Designing an antibody against a LysR family regulator

How does an antibody grip a greasy surface with acidic groups along its edge? That was the problem posed by this site on a LysR family transcriptional regulator from Hyphomicrobiales, where helices and adjoining loops bring leucine, isoleucine and valine close to glutamate. A binder had to cover the hydrocarbon without stranding the charges. Every structure and binding effect described here was computed, and none was measured.

The target, possibly one domain of the protein, was: MDAEALNTFLTVYRQRGFSNAARVLNRTQPAISHRISLLEQELGIPLFERMSTGIALSQAGRVLLPYP

The starting antibody Fv was: VH: QVQLVQSGGGLVKPGGSLRLSCAASGFTLSSYYMSWIRQAPGKGLEWVSDIRENSDYAEYADFVKGRLTISRDNVKNSMYLHMNSLRVEDTAVYYCARRGLGFAVWGQGTLVTVSA VL: EIVMTQSPGTLSLSPGETATLSCRASQMVRIILIAWYQQRRGQAPRLLIYGASRRATDTPDRFRGSGSGTDFILTISRLEPEDFAVYYCQYAKAGNDTFGQGTKLEIK

Backbone model:
Amino acid sequence: MDAEALNTFLTVYRQRGFSNAARVLNRTQPAISHRISLLEQELGIPLFERMSTGIALSQAGRVLLPYP
Amino acid sequence: QVQLVQSGGGLVKPGGSLRLSCAASGFTLSSYYMSWIRQAPGKGLEWVSDIRENSDYAEYADFVKGRLTISRDNVKNSMYLHMNSLRVEDTAVYYCARRGLGFAVWGQGTLVTVSA
Amino acid sequence: EIVMTQSPGTLSLSPGETATLSCRASQMVRIILIAWYQQRRGQAPRLLIYGASRRATDTPDRFRGSGSGTDFILTISRLEPEDFAVYYCQYAKAGNDTFGQGTKLEIK
């Protein structure tokens, strides 16, 4: 898992959404979503749960959060 | 209660075919990566195959070399391992499992014996 | 590609003792991908530890996982009779799962 992928994950979490993260990172939302999808494929589980009005971390997301 | 119940299996001659079934209850099977893991008698655990969430995309261990096919039936909330061209080396207990960080949900296992 | 090597192959101890089980990866691996399983005779494997150190649901606190890089340890304190089983470590990468060969923990 590379540093750019981890930074993308943390930015989505901190900015509370994919659109917000895309803005901060100067990338398109599809690019951000694709990068998160690649991490999820490696793990075989989602990193976020219930993307309605807020961001909740999955089991995998919680494990990644304390690690830069 | 989250559960995986397996069926199928049995004795088959080399070159034969078999279909293993794995039915899920307490959760929607298609929402998870689902896996098959096998264990030959007296041996360790060996990953066989995955099928991705909400997709027909599947991956296989090299040693099955297109002889095994994983599939999913969302209506029956079940997945299957279609086994063809079976060899004596395929003799094992086959487990289905739900992927998470590690496999937290396992079926009870189904014995497949390939013998002349 | 990744090989997970467990040691020792067999560990003989008495109830009340502490077991230390080792798992080495053939190259550096991320701790999020490391899991440990217990398998009692005639049963399906049971997840004990995920993310190298986090206990799964219903895993007693006497089971502790640790390690990073290539070296991972499962420590079982105050062994109970039901803890005498086979233990597997796993590199839990989807599409490339690799299990160690197992460590048999047997009663002395």

Numbering runs sequentially along each chain, without an antibody numbering scheme. Binder residues are marked heavy or light. Each round mutated the parent sequence, meaning the best design so far, and was compared with it.

Round 1. Heavy L101H came together with light L33M. Heavy Leu101, in CDR-H3, had rested against target Ile45, Gln59, Ala60 and Val63, and light Leu33, in CDR-L1, against target Leu43. The result was a predicted loss. The variant could not be placed reliably on the target. A polar imidazole may have suited that oily patch badly, but its effect could not be separated from the methionine's.

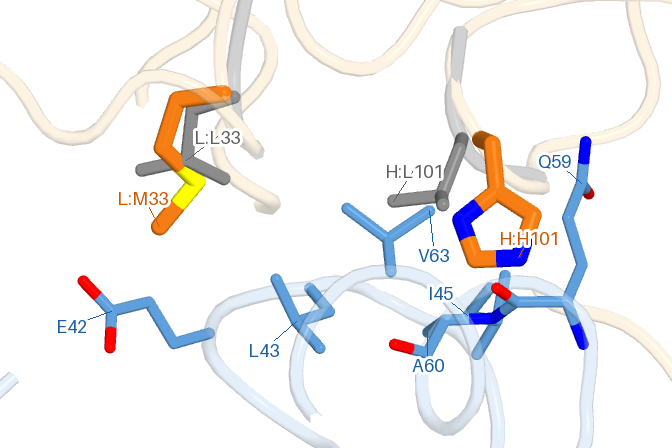
Heavy L101H and light L33M, laid onto the earlier design's pose near target Leu43, Ile45, Ala60 and Val63, with old side chains gray, new ones orange and target residues blue. Only one of the repeated predictions is pictured each time, with dashes for its possible hydrogen bonds; the text counts only contacts that most of the models share.

Round 2. Heavy R52N was paired with light K93Y. Heavy Arg52, in CDR-H2, had hydrogen-bonded to target Gln41, while light Lys93, in CDR-L3, lay against target Glu42. This pair came out behind in the prediction. Its pose was uncertain. Removing positive charge near a glutamate could have been costly, though neither mutation was tested alone.

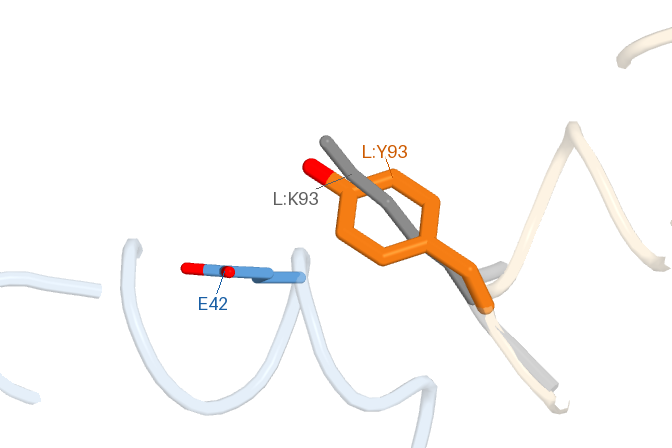
Light K93Y beside target Glu42.

Round 3. Light L33I, by itself, rearranged the side chain that touched target Leu43. Predicted affinity fell. No dependable pose emerged, but since the two residues are isomers, shape was the likely issue: isoleucine branches closer to the backbone.

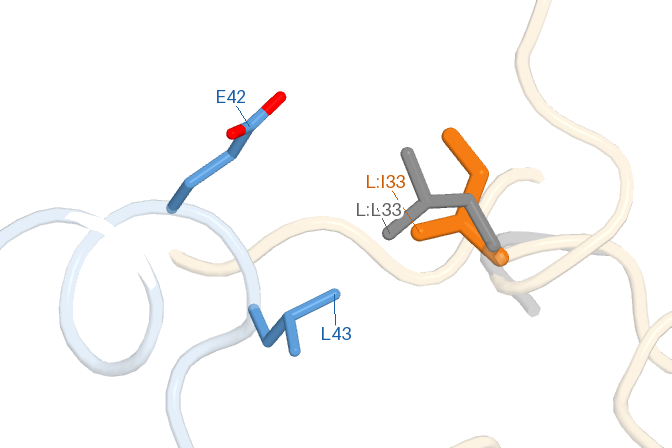
Light L33I with target Glu42 and Leu43.

Round 4. Heavy R52N returned, now with light L33Y, replacing the residues that met target Gln41 and Leu43 respectively. Predicted binding was essentially unchanged, and the starting design remained the parent sequence. The placement was again unsure. Either both mutations were tolerated or their effects cancelled, so leucine could not be called indispensable at light 33.

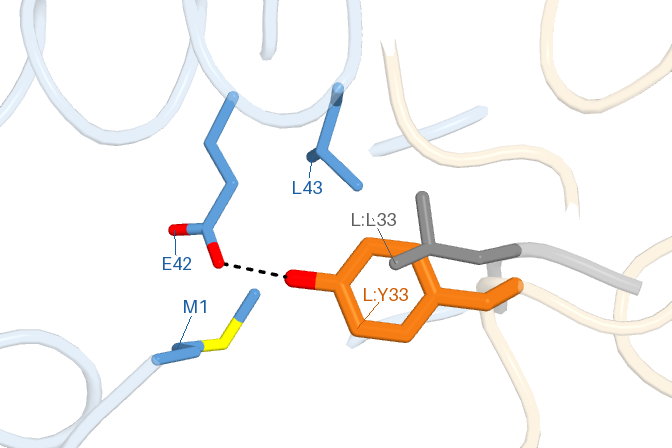
Light L33Y with target Met1, Glu42 and Leu43.

Round 5. Heavy G100Y and L101F put neighboring rings into CDR-H3. Heavy Gly100 had only grazed target Leu43 and Ile45, while heavy Leu101 covered the patch from Ile45 to Val63. The variant was a better predicted binder and became the parent sequence. Heavy Tyr100 lay on target Gln59 and Ala60, and heavy Phe101 on target Leu43, Ile45, Ala60 and Val63. Elsewhere, light Arg30 gained a salt bridge to target Asp2, and light Arg54 a hydrogen bond to the backbone of target Val63. The rings probably buried more of the nonpolar surface, though this round could not divide the credit.

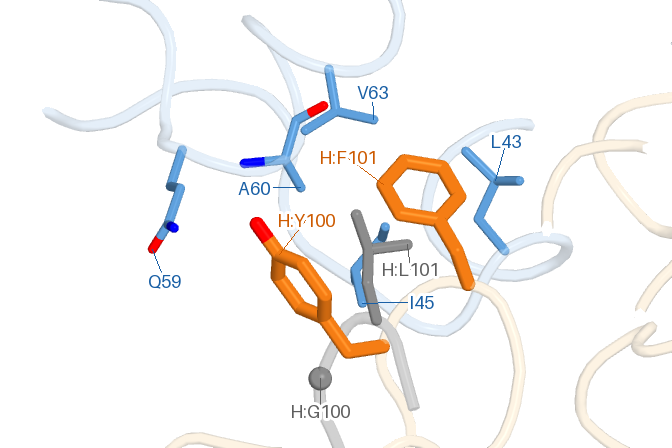
Heavy G100Y and L101F against target Leu43, Ile45, Gln59, Ala60 and Val63.

Round 6. Heavy Y33H was combined with light R54Y. Heavy Tyr33, in CDR-H1, had sat on target Gly44, and light Arg54, in CDR-L2, had both leaned on target Val63 and bonded to its backbone. A large predicted loss followed. The complex had no trustworthy pose. Glycine leaves the backbone exposed for a ring to cover, which histidine may have done less well, but either mutation could have contributed.

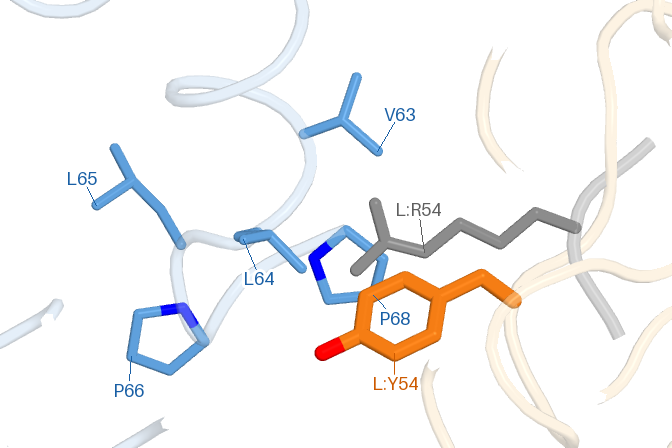
Light R54Y near target Val63, Leu64, Leu65 and Pro66.

Round 7. Heavy F101I replaced the ring that touched target Leu43, Ile45, Ala60 and Val63. Predicted affinity fell sharply. With no settled pose to inspect, the inference was that a smaller side chain, branched near the backbone, could not span the patch.

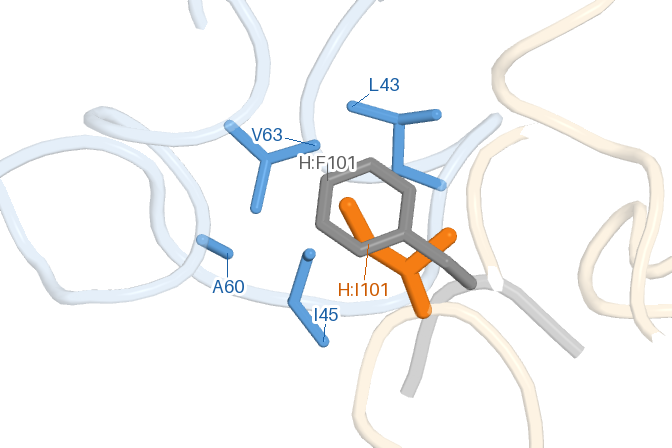
Heavy F101I among target Leu43, Ile45, Ala60 and Val63.

Round 8. Heavy F101L restored the original leucine at that same patch while keeping heavy Tyr100. This was a poorer predicted binder than the parent sequence. Its pose was also unresolved. The comparison did isolate a contribution from phenylalanine: both aliphatic replacements were hydrophobic, so the ring's size and flat face probably mattered.

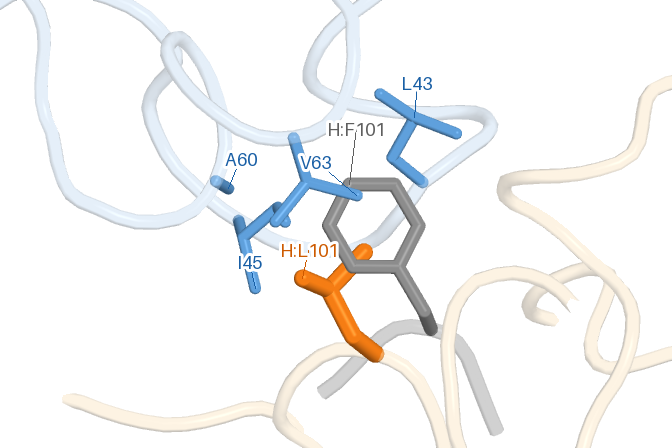
Heavy F101L among target Leu43, Ile45, Ala60 and Val63.

Round 9. Light R54Y was next tested alone, replacing the arginine that engaged target Val63. It came out behind in the prediction. The tyrosine made no lasting contact with the target, suggesting that its rigid ring fitted this edge poorly. The setback was milder than in round 6, which implied that heavy Y33H had added harm there.

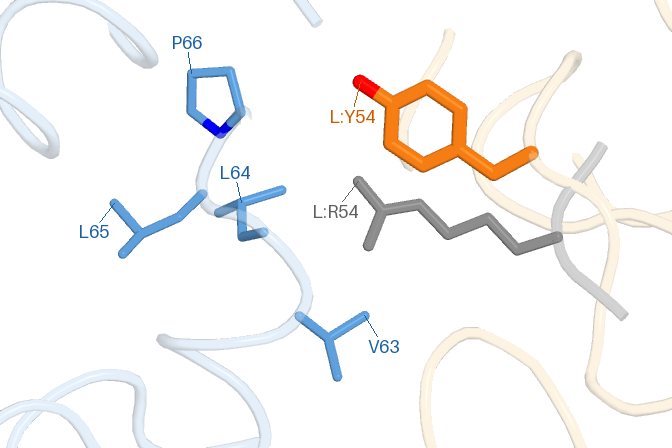
Light R54Y near target Val63, Leu64, Leu65 and Pro66.

Round 10. Light K93R and D97P both altered CDR-L3. Light Lys93 by now formed a salt bridge with target Glu42, whereas light Asp97 had no steady target contact. Together they gave a predicted gain, and both were carried forward. Light Arg93 merely brushed Glu42, and light Pro97 stayed off the target. Heavy Arg99 gained a hydrogen bond to the backbone of target Leu43, light Arg30 reached target Leu39, and light Ile31 reached target Tyr67, while heavy-chain packing on target Gln41 and Gly44 lapsed. The mutated residues' own contacts did not explain the gain. Proline may have stiffened the loop, or removing an acid may have helped near an acidic surface.

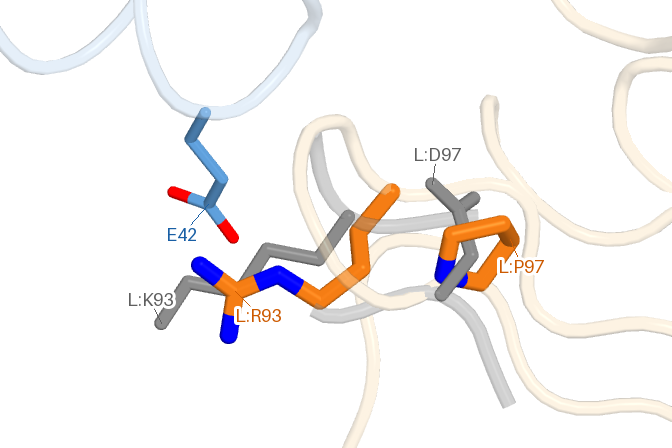
Light K93R and D97P, with target Glu42.

Round 11. Heavy E53L changed a CDR-H2 glutamate that had scarcely reached target Gly44 and Pro46. Predicted affinity rose, making this the new parent sequence. Heavy Leu53 settled against Pro46, whose hydrocarbon ring was presumably a better partner for leucine than for a carboxylate. Heavy Arg52 and Arg99 regained their packing on target Gln41 and Gly44, although light Arg30 left target Leu39 and light Tyr91 lost a hydrogen bond to target Glu42.

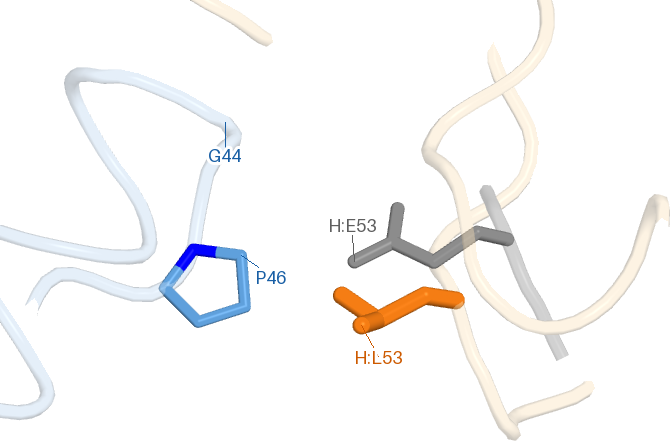
Heavy E53L beside target Gly44 and Pro46.

Round 12. Light R30L replaced the CDR-L1 arginine that formed salt bridges with target Asp2 and Glu42. The variant was a far poorer predicted binder. Light Leu30 still touched both acids, along with target Leu39, but could not pair with their charges. Heavy-chain packing on target Gln41, Gly44 and Pro46 also disappeared. New hydrogen bonds from heavy Tyr100, light Arg54 and light Tyr91 did not compensate, suggesting that this spot needed charge more than nonpolar contact.

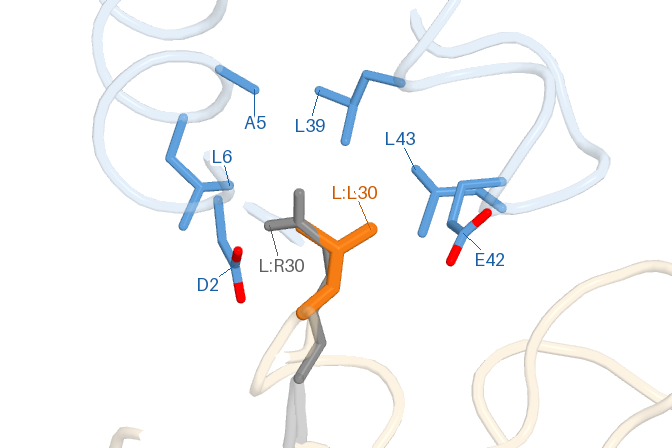
Light R30L near target Asp2, Leu39, Glu42 and Leu43.

Round 13. Heavy Y100N came with light I31T. Heavy Tyr100 was then resting on target Ile45 and Ala60, and light Ile31 on target Tyr67. The pair came out far behind in the prediction. No reliable pose was found. Both mutations put smaller, more polar side chains against largely nonpolar partners, a plausible cause that could not be pinned on either one.

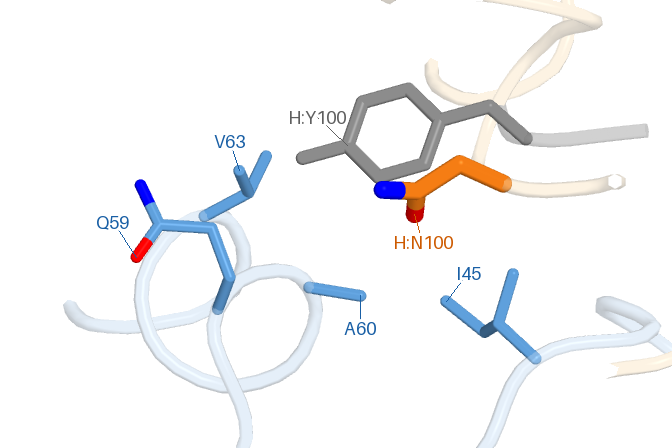
Heavy Y100N near target Ile45, Gln59, Ala60 and Val63.

Round 14. Heavy R99T shortened the CDR-H3 residue that hydrogen-bonded to the backbone of target Leu43 and lay against Gly44. The outcome was a predicted loss. Heavy Thr99 hardly reached either residue. Light Arg93 moved onto target Glu42, and light Arg54 traded packing on target Val63 for a backbone hydrogen bond. Threonine can donate a hydrogen bond, but it probably lacked the length to deliver one here.

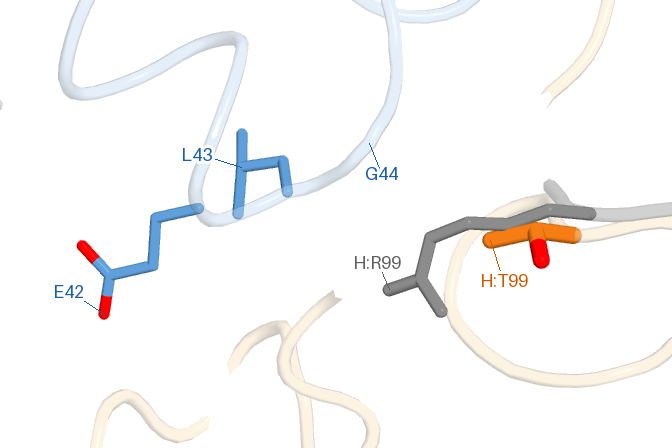
Heavy R99T near target Glu42, Leu43 and Gly44.

Round 15. Light R54L replaced an arginine that now lay against target Val63 and Tyr67, without the earlier hydrogen bond. The variant came out ahead in the prediction and was kept. Light Leu54 touched Tyr67 but no longer Val63. Given the tyrosine result in round 9, a compact aliphatic group seemed to suit this edge better than a long charged chain or a bulky ring, although the parent sequence had changed between those tests.

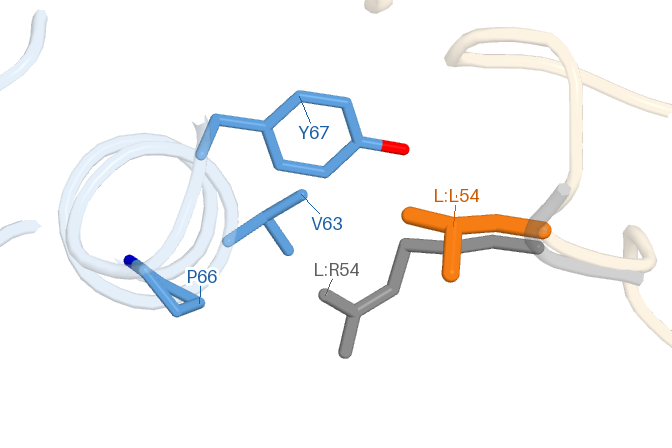
Light R54L near target Val63, Pro66 and Tyr67.

That variant was the best overall, a far better predicted binder than the start, with a confidently modelled interface. It carried heavy E53L, G100Y and L101F, and light R54L, K93R and D97P.

Its sequence was: VH: QVQLVQSGGGLVKPGGSLRLSCAASGFTLSSYYMSWIRQAPGKGLEWVSDIRLNSDYAEYADFVKGRLTISRDNVKNSMYLHMNSLRVEDTAVYYCARRYFGFAVWGQGTLVTVSA VL: EIVMTQSPGTLSLSPGETATLSCRASQMVRIILIAWYQQRRGQAPRLLIYGASLRATDTPDRFRGSGSGTDFILTISRLEPEDFAVYYCQYARAGNPTFGQGTKLEIK

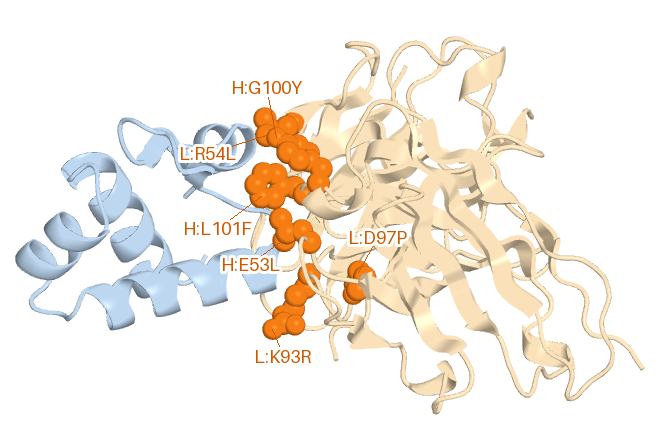
The whole final complex, with the target pale blue, the binder pale orange and the side chains that differ from the start shown as orange spheres.

What, then, did this target want? The predictions favored an aromatic center, with phenylalanine at heavy 101 covering target Leu43, Ile45, Ala60 and Val63, and tyrosine alongside at heavy 100, though the tyrosine was never tested in isolation. They favored leucine at heavy 53 against target Pro46 and at light 54 against target Tyr67. Arginine was preferred where it had a specific polar partner: at light 30 for target Glu42, and at heavy 99 for the backbone of target Leu43.

In the final model, heavy Tyr33 and Arg52 also met target Gly44 and Gln41, light Ile31, Ile32 and Leu33 supplied nonpolar packing, and the backbones of light Gly51 and Ala94 hydrogen-bonded to target Tyr67 and Glu42. Light Arg93 and Pro97 were supported only as a pair. The predictions disfavored smaller aliphatic residues at heavy 101, isoleucine at light 33, tyrosine at light 54, a short side chain at heavy 99 and, strongly, trading the charge at light 30 for hydrocarbon.